# Mutating an antibody against ParE

The target is a putative plasmid stabilization protein, ParE, from Gammaproteobacteria.

Target sequence: MAAAKAKFTLSARADLAEIKCYSLEQWGPLQAKSYLHTIKQATELLAEQPRLGKARPDIKINAYSFPVKSHVIYYLAYPEYITVFAVLGESMLPKPHLETRLTN

Starting antibody Fv, numbered sequentially along each chain: VH: QVQLKESGPGLVAPSQSLSITCTVSGFSLTLYAVHWVRQPPGKGLEWLGIIWRGGYKSYDSALMSRLSISKDNSKSQVFLKMNSLQSTDTAMYYCASQKLVDDRQIEYWGQGTLVTVSA VL: DVLMTQTPLSLPVSLGDQASISCRSSQILVYSDGITFLEWYLQKPGQSPKLLIYKVSNRYSGVPDRFSGSGSGTDFTLKISGVEAEDLGVYYCFQSGGGPKTFGGGTQLEIK

Co-folded model of the target and the binder:
């Protein structure tokens, strides 16, 4: 039920794949699995309560950001679901990574 | 058409720092990881490090204290910096791109730039 | 770090012969998804390296079917059936699954 309310763009899926690979290489499979689970739980919470994130009108009118561990989840809020379009490291500048990910 | 081109200092004195710029075209640095690889004259390839498309970095263990990789996505540039150069750092330096995380294909390579560390 | 050992260092052949190049890793190269990230590159004289094989046995686009990769665990092989003059150069194996990624020492394929 809740899983159908958090959608991921291809770019966001690629971000998660890269986080998985990097985490496996740095900390091993147990730590990587735990970290990805934490991110997944955050996206499920945000799907239920989209306003928990910080509004990001500098990106797009319905965009939000939410920090989780060392990353920031970027998503668009809609009435009954969210669309995650990026998961970036907290020290990354978001604008260069996001300009080509959003249509319009 | 995907292209990478390295631009470096050519000749550098020992103990100085090396800075090489990799300029990419035909793809976005937000979609591709970039590797740095060097080759001392007459010797084999040595992997130096990677900057992932999301900006994560990994380095060769022996060199990590002297290496720094960064990028500017808006300028389509990747930077390699190496401190405390020695003559053994003389090599051809390459940047190379990888699109697919799951297949890990280093598909496109620059032509390389020779850096000579000599008095 | 994972050490990659290639043999032989030099491989003289006649055109049309089969060539076989060995690559051995100091650790088993099977990752959590069951995938082995083992690649083969060719560097022709005066050129940048070019990808031949990825994930042990997959030929990169445009690579002739006379090139084949095989192996598992710690032992990997590149075979070239019917060596042609354009195949001359230095062959490198490369593991990219570990944190630090590592090349083998290279094998020079040359005409007798």
């Amino acid at each position: 039920m809740a899983a159908a309310k958090a959608k991921f763009t291809l770019s966001a899926r690629a971000d998660l794949a890269e986080i998985k690979c990097y985490s496996l290489e740095q900390w091993g499979p147990l730590q990587a699995k735990s970290y990805l689970h934490t991110i997944k739980q955050a996206t499920e919470l945000l799907a239920e309560q989209p306003r928990l994130g910080k509004a990001r009108p500098d990106i797009k009118i319905n965009a939000y950001s939410f920090p989780v561990k060392s990353h920031v989840i970027y998503y668009l809020a809609y009435p009954e679901y969210i669309t995650v379009f990026a998961v970036l490291g907290e020290s990354m500048l978001p604008k260069p990574h996001l300009e080509t990910r959003l249509t319009n | 058409q995907v292209q990478l081109k390295e631009s470096g200092p050519g000749l550098v004195a020992p103990s100085q720092s090396l800075s090489i710029t990799c300029t990419v075209s035909g793809f976005s640095l937000t979609l591709y990881a970039v590797h740095w690889v060097r080759q001392p004259p007459g010797k084999g390839l040595e992997w130096l490090g990677i900057i992932w498309r999301g900006g994560y970095k990994s380095y060769d263990s022996a060199l990590m204290s002297r290496l720094s990789i960064s990028k500017d996505n808006s300028k389509s540039q990747v930077f390699l910096k190496m401190n405390s150069l020695q003559s053994t750092d003389t090599a051809m330096y390459y940047c190379a791109s990888q699109k697919l995380v799951d297949d890990r294909q280093i598909e496109y390579w620059g032509q390389g730039t020779l850096v000579t560390v000599s008095a | 770090d994972v050490l990659m050992t290639q043999t032989p260092l030099s491989l003289p052949v006649s055109l049309g012969d089969q060539a076989s190049i060995s690559c051995r890793s100091s650790q088993i190269l099977v990752y959590s998804d069951g995938i082995t990230f083992l690649e083969w590159y060719l560097q022709k004289p005066g050129q940048s390296p070019k990808l031949l094989i990825y994930k042990v046995s997959n030929r990169y686009s445009g690579v002739p079917d006379r090139f084949s990769g095989s192996g598992s665990g710690t032992d990997f092989t590149l075979k070239i059936s019917g060596v042609e003059a354009e195949d001359l150069g230095v062959y490198y194996c490369f593991q990219s699954g570990g944190g630090p990624k590592t090349f083998g020492g290279g094998t020079q394929l040359e005409i007798k």

All structures and effects below come from computational predictions of the binding interface, not from measurements.

## Candidate 1: heavy G54R and G55L

In CDR-H2, heavy G54 makes a backbone hydrogen bond to target E18, and heavy G55 grazes target M92. Replacing both is computed to be unfavorable. The complex cannot be placed reliably, so the cause is uncertain, but the loop may need glycine's small size or backbone freedom.

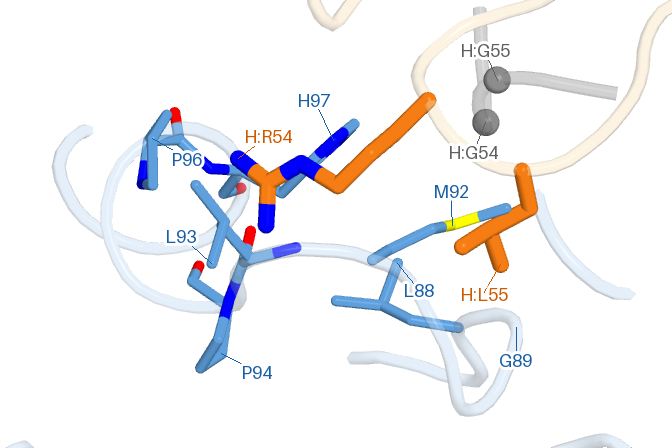
Heavy G54R and G55L on the template's pose near target G89, M92 and H97, with old side chains gray, new ones orange and target residues blue. Here and below, any dashes link polar atoms that lie close in one sampled model; a bond that most other predictions lack is treated as absent in the text.

## Candidate 2: heavy G54W and light D33Y

Heavy G54 becomes tryptophan, while tyrosine replaces light D33, the CDR-L1 residue that forms a salt bridge with target K20. The modelled interaction gets weaker, again without a trustworthy pose. Either bulk in the heavy loop or the missing negative charge could be responsible.

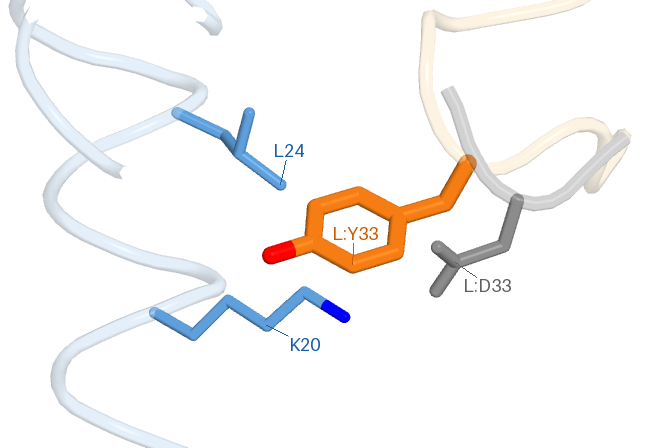
Light D33Y beside target K20 and L24, overlaid on the template's pose.

## Candidate 3: light V30P and G99A

Light V30 in CDR-L1 has no consistent target contact, and light G99 in CDR-L3 only brushes target E25. The pair is expected to help, and this becomes the template. Light A99 now rests against target E25, suggesting that its methyl group fills a small gap. Light P30 makes no lasting contact, though it might stiffen its loop.

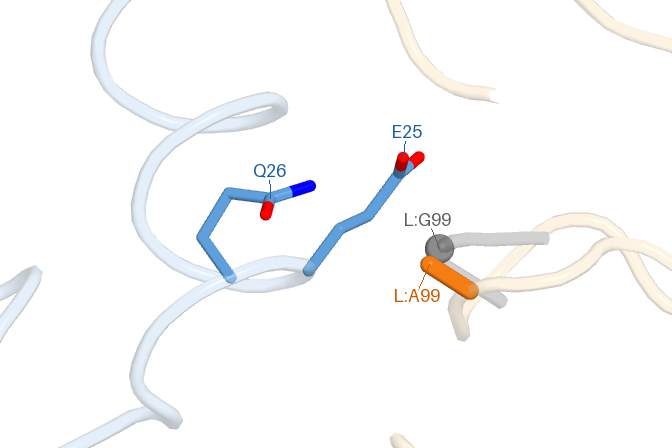
Light G99A with target E25 and Q26.

## Candidate 4: heavy W52Y and light G98K

Heavy W52 in CDR-H2 lies against target E18 and C21, while light G98 in CDR-L3 skims target E25. The modelled interaction gets stronger, and both mutations join the template.

Heavy Y52 contacts target E18 and Y22 and hydrogen-bonds to target E25. Heavy Y56 also settles against target E18, heavy R104 presses against target E25, and light A99 gains a backbone hydrogen bond to that same glutamate. Tyrosine plausibly suits the spot by combining a flat ring with a hydroxyl that reaches the acid. Light K98 remains peripheral, although its charge may contribute.

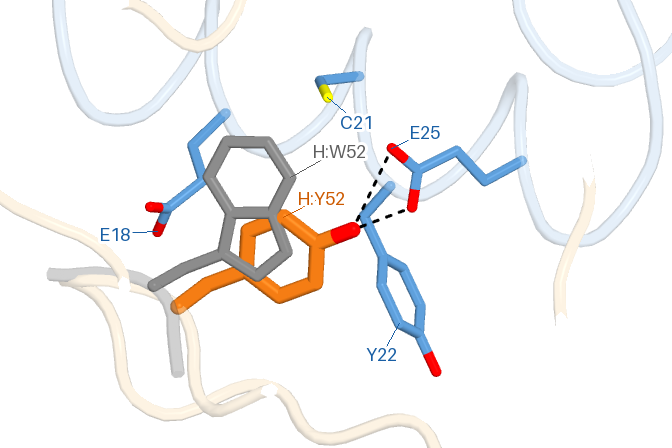
Heavy W52Y among target E18, C21, Y22 and E25.

## Candidate 5: heavy Q98E and light Y31K

Heavy Q98 in CDR-H3 has no regular target partner, and light Y31 in CDR-L1 is just within reach of target L24. The change is computed to be favorable and is carried forward. Heavy E98 makes no firm contact, and light K31 only grazes target L24 and P29. Heavy R53 gains a salt bridge to target E18, so the benefit may be indirect.

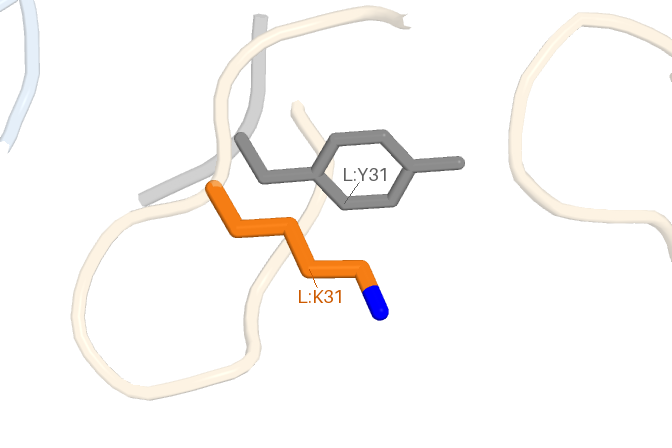
Light Y31K, with no target residue near enough to draw.

## Candidate 6: heavy R104S and light A99I

Heavy R104 in CDR-H3 leans on target C21 and E25 and forms a salt bridge with the latter. Light A99 meets target E25 through packing and a backbone hydrogen bond. These mutations are expected to hurt badly, and no dependable pose emerges. Serine cannot supply the charge, and branched isoleucine may crowd a space that suits alanine.

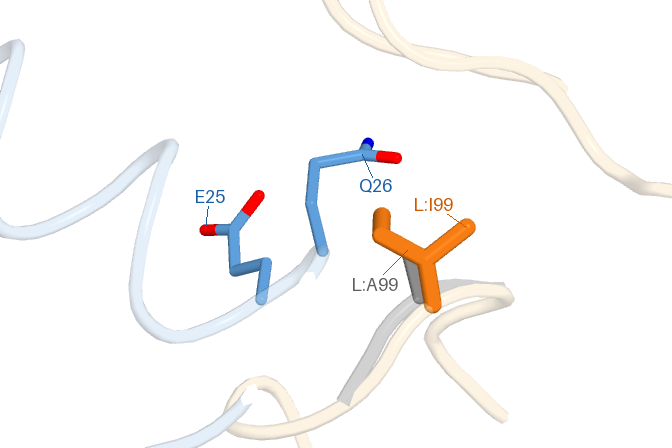
Light A99I with target E25 and Q26.

## Candidate 7: heavy R104I and light K98G

Here isoleucine replaces the heavy arginine paired with target E25, and light K98, on the fringe of that glutamate, reverts to glycine. The modelled interaction gets much weaker. Heavy I104 loses hold of the target, and heavy Y56 gives up target I19 and H71, although heavy R53 and S58 gain contacts. Losing positive charge near target E25 is a likely cause, and both mutations remove some.

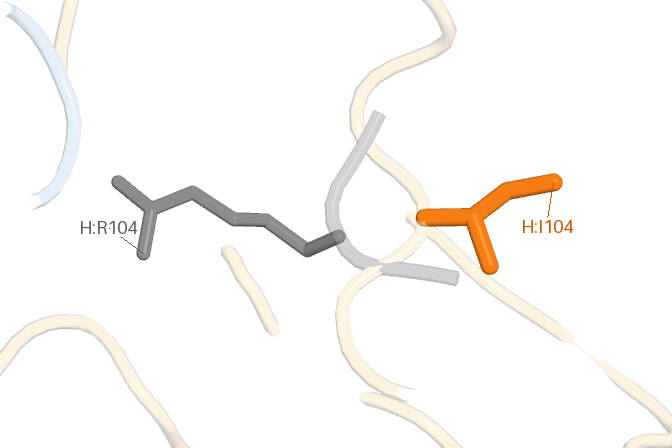
Heavy R104I, with the old binder overlaid on the new pose and no target residue close enough to show.

## Candidate 8: light D33L and F37G

In CDR-L1, light D33 pairs with target K20, and light F37 covers target L24. The result is computed to be strongly unfavorable. Light L33 touches target K20 and C21 but cannot form a salt bridge, while light G37 leaves the leucine behind. Giving up a charge pair and a hydrophobic contact together probably explains the drop.

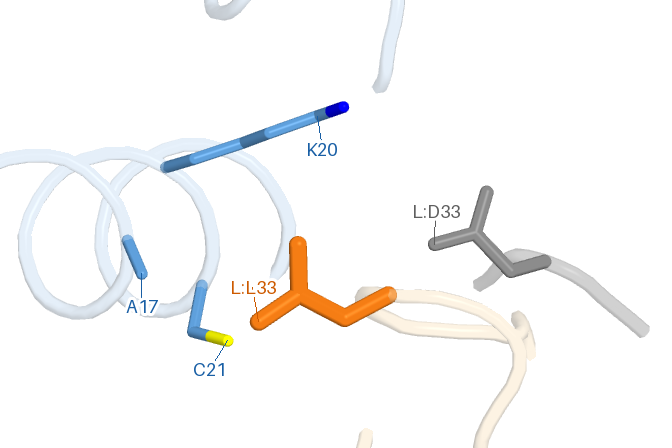
Light D33L near target A17, K20 and C21, with the old binder overlaid on the new pose.

## Candidate 9: heavy K57W and V101R

Heavy K57 in CDR-H2 hydrogen-bonds through its backbone to target Y22, and heavy V101 in CDR-H3 sits against target C21. The pair is expected to hurt. Heavy W57 keeps only a glancing contact, heavy R101 finds no stable partner, and the bridge from heavy R53 to target E18 disappears. A compact nonpolar group may fit beside the cysteine better than a long, charged one.

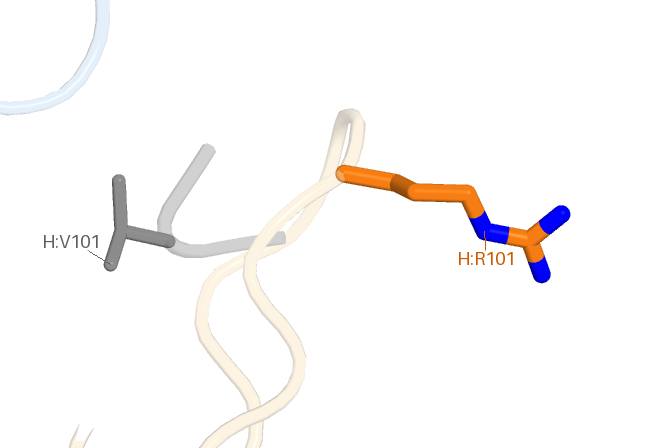
Heavy V101R, with the old binder overlaid on the new pose and no target residue within drawing range.

## Candidate 10: light S32D and D33Q

Light S32 rests on target L24, next to light D33 and its salt bridge to target K20. The modelled interaction is essentially unchanged, and the template stays. Light Q33 lets go, but light D32 takes over the salt bridge while still touching target L24. The lysine apparently accepts an acidic partner from either position.

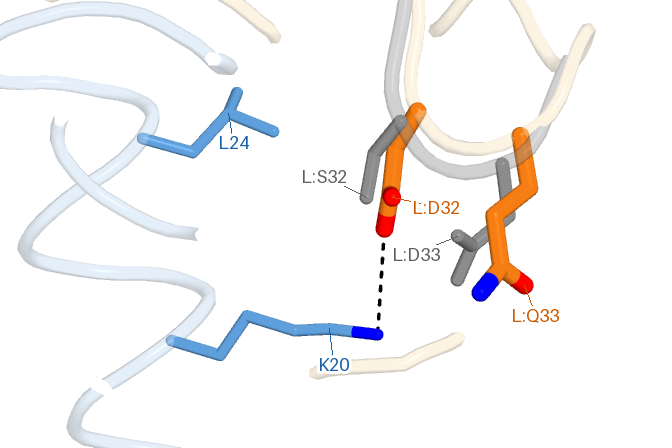
Light S32D and D33Q with target K20 and L24.

## Candidate 11: heavy R53H and light K98G

Heavy R53 in CDR-H2 forms salt bridges with target D15 and E18 and hydrogen-bonds to the backbone of target A14, though it lies near the like charge of target R101. Light K98 borders target E25. Mutating both is computed to be highly unfavorable.

Heavy H53 hydrogen-bonds to target D15, but the salt bridges vanish. The antibody moves, breaking the bonds from heavy Y52 to target E25 and heavy Y56 to target H71. Short, mostly neutral histidine seems a poor match for these acids, although light K98G, shared with candidate 7, may also matter.

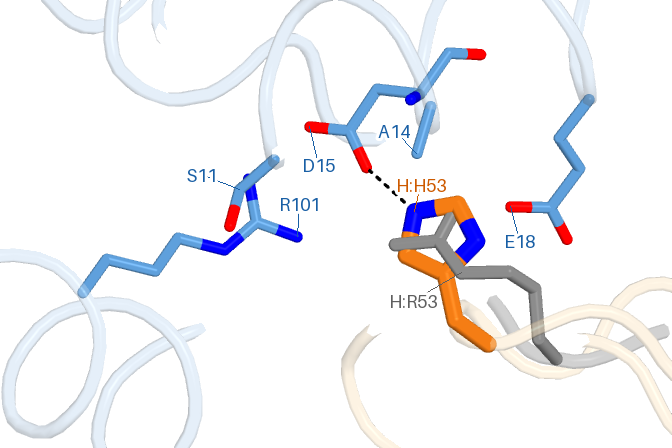
Heavy R53H with target S11, A14, D15, E18 and R101.

## Candidate 12: heavy S58T and D102V

Heavy S58 in CDR-H2 hydrogen-bonds to target Q26, while heavy D102 in CDR-H3 lightly touches target A17. The modelled interaction weakens. Heavy T58 loses the hydrogen bond, heavy V102 makes no lasting contact, and the antibody repositions, drawing heavy Y56 away from target I19 and H71. Threonine retains a hydroxyl, so its extra methyl may be awkward here.

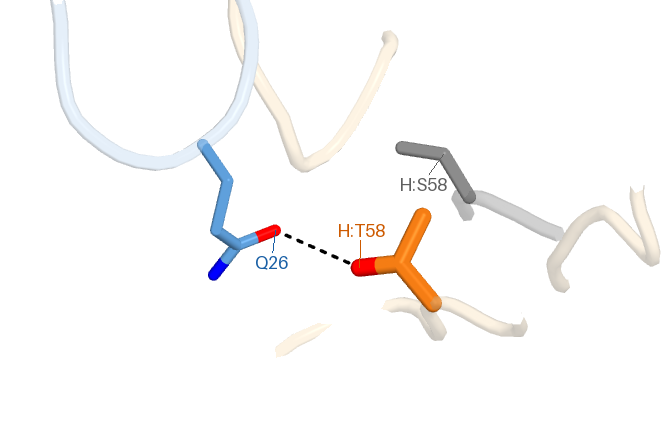
Heavy S58T beside target Q26.

## Candidate 13: heavy Y52N and light F37Y

Heavy Y52 contacts target E18, Y22 and E25, and light F37 lies over target L24. This combination is expected to hurt considerably, and its pose is too uncertain to interpret. Asparagine lacks tyrosine's ring and reach, while the added light-chain hydroxyl may sit poorly near leucine.

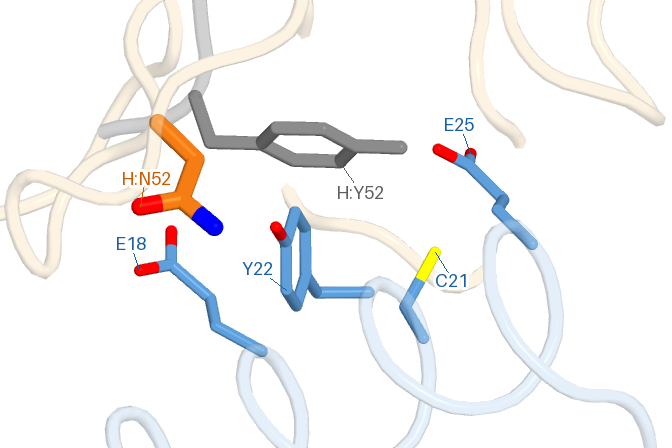
Heavy Y52N with target E18, C21, Y22 and E25.

## Candidate 14: heavy Y56L and light G97D

Heavy Y56 in CDR-H2 nestles among target E18, I19, Y22 and M92 and hydrogen-bonds to target H71. Light G97 in CDR-L3 skirts target L24 and E25. The mutations are computed to be unfavorable. Heavy L56 touches target Y22 and H71 but loses the hydrogen bond and the broader packing. Light D97 also puts an acid near target E25, which may repel it.

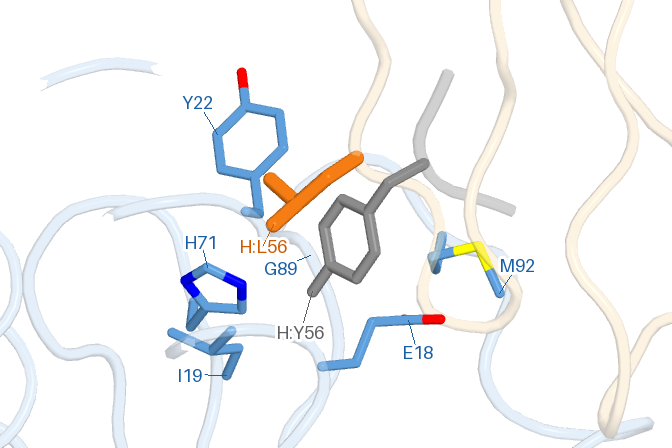
Heavy Y56L among target E18, I19, Y22, H71, G89 and M92.

## Candidate 15: heavy K57A and light K31L

Heavy K57 offers a backbone hydrogen bond to target Y22, and light K31 brushes target L24 and P29. With both lysines replaced, the modelled interaction gets weaker. That hydrogen bond goes, light L31 has no steady partner, and heavy Y56 trades target H71 and M92 for G89. Alanine has the same backbone groups, so altered loop placement or lost charge may be the cause.

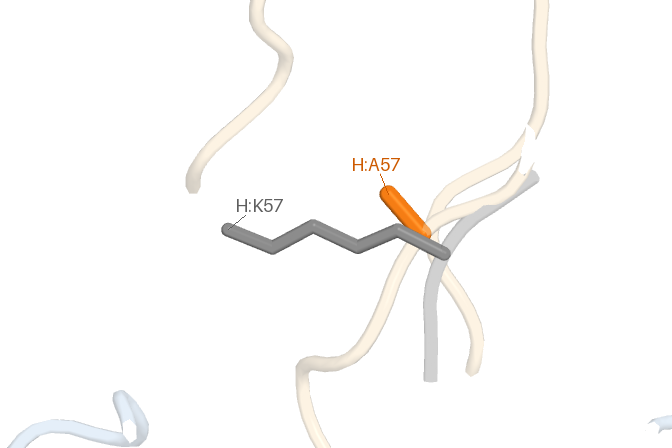
Heavy K57A, with the old binder overlaid on the new pose and no target residue near enough to include.

## Candidate 16: light K31F and K101Y

Light K31 sits at the edge of target L24 and P29, while light K101 in CDR-L3 forms a salt bridge with target E25. Two aromatic replacements are expected to hurt severely, and the complex has no reliable arrangement. Removing a counter-charge from target E25 is a plausible reason, though the other lysine could matter too.

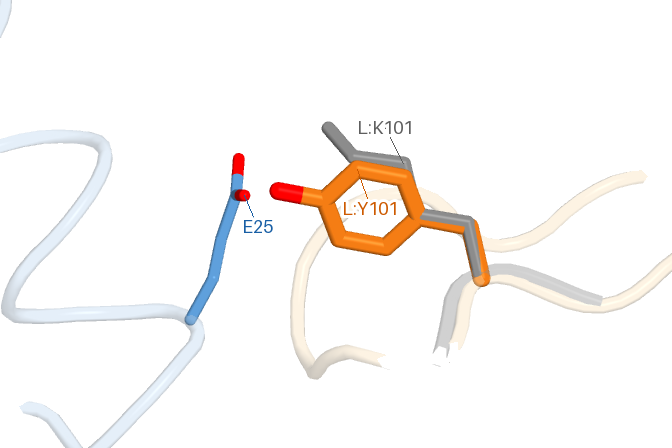
Light K101Y near target E25, overlaid on the template's pose.

## Candidate 17: heavy Y52T and light G97F

Heavy Y52 lies against target E18 and Y22 and hydrogen-bonds to target E25, which light G97 grazes. The modelled interaction becomes far weaker. Heavy T52 touches and hydrogen-bonds to target E18 but reaches neither of the others. Light F97 adds no real contact, and light A99 stops packing against target E25. As in candidate 13, the missing heavy-chain ring is a likely contributor.

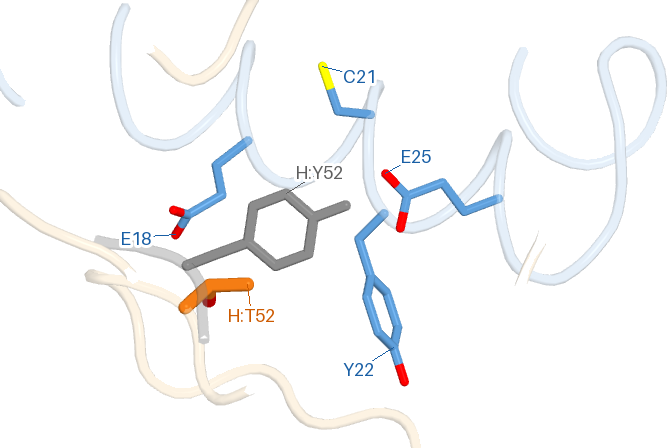
Heavy Y52T with target E18, C21, Y22 and E25.

## What ParE wants from a binder

The best design is candidate 5, carrying heavy W52Y and Q98E with light V30P, Y31K, G98K and G99A. Its modelled interaction is much stronger than the starting antibody's, and its interface is predicted with moderate confidence.

Final sequence: VH: QVQLKESGPGLVAPSQSLSITCTVSGFSLTLYAVHWVRQPPGKGLEWLGIIYRGGYKSYDSALMSRLSISKDNSKSQVFLKMNSLQSTDTAMYYCASEKLVDDRQIEYWGQGTLVTVSA VL: DVLMTQTPLSLPVSLGDQASISCRSSQILPKSDGITFLEWYLQKPGQSPKLLIYKVSNRYSGVPDRFSGSGSGTDFTLKISGVEAEDLGVYYCFQSGKAPKTFGGGTQLEIK

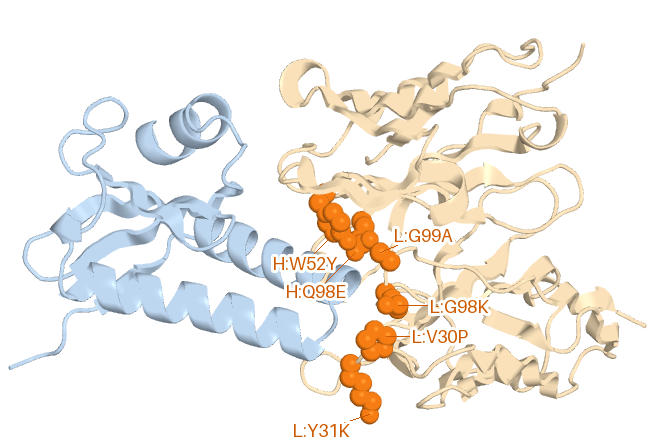
The final complex, with the target pale blue, the binder pale orange and mutated side chains as orange spheres.

Mutations came in pairs, so individual preferences remain inferences. The predictions favor matching the charges along the target's helical face: heavy R53 for target D15 and E18, heavy R104 and light K101 for target E25, and an aspartate at light 32 or 33 for target K20.

They also favor tyrosines at heavy 52 and 56, whose rings contact target E18 and Y22 while hydrogen-bonding to target E25 and H71, respectively. Nonpolar contacts complete the fit, with heavy V101 at target C21, light F37 at target L24 and a small alanine at light 99. Heavy K57 and S58 add hydrogen bonds to target Y22 and Q26.

The predictions argue against stripping positive charge from around the target's acids, shrinking either tyrosine, or putting larger side chains at heavy G54, light G97 or light A99.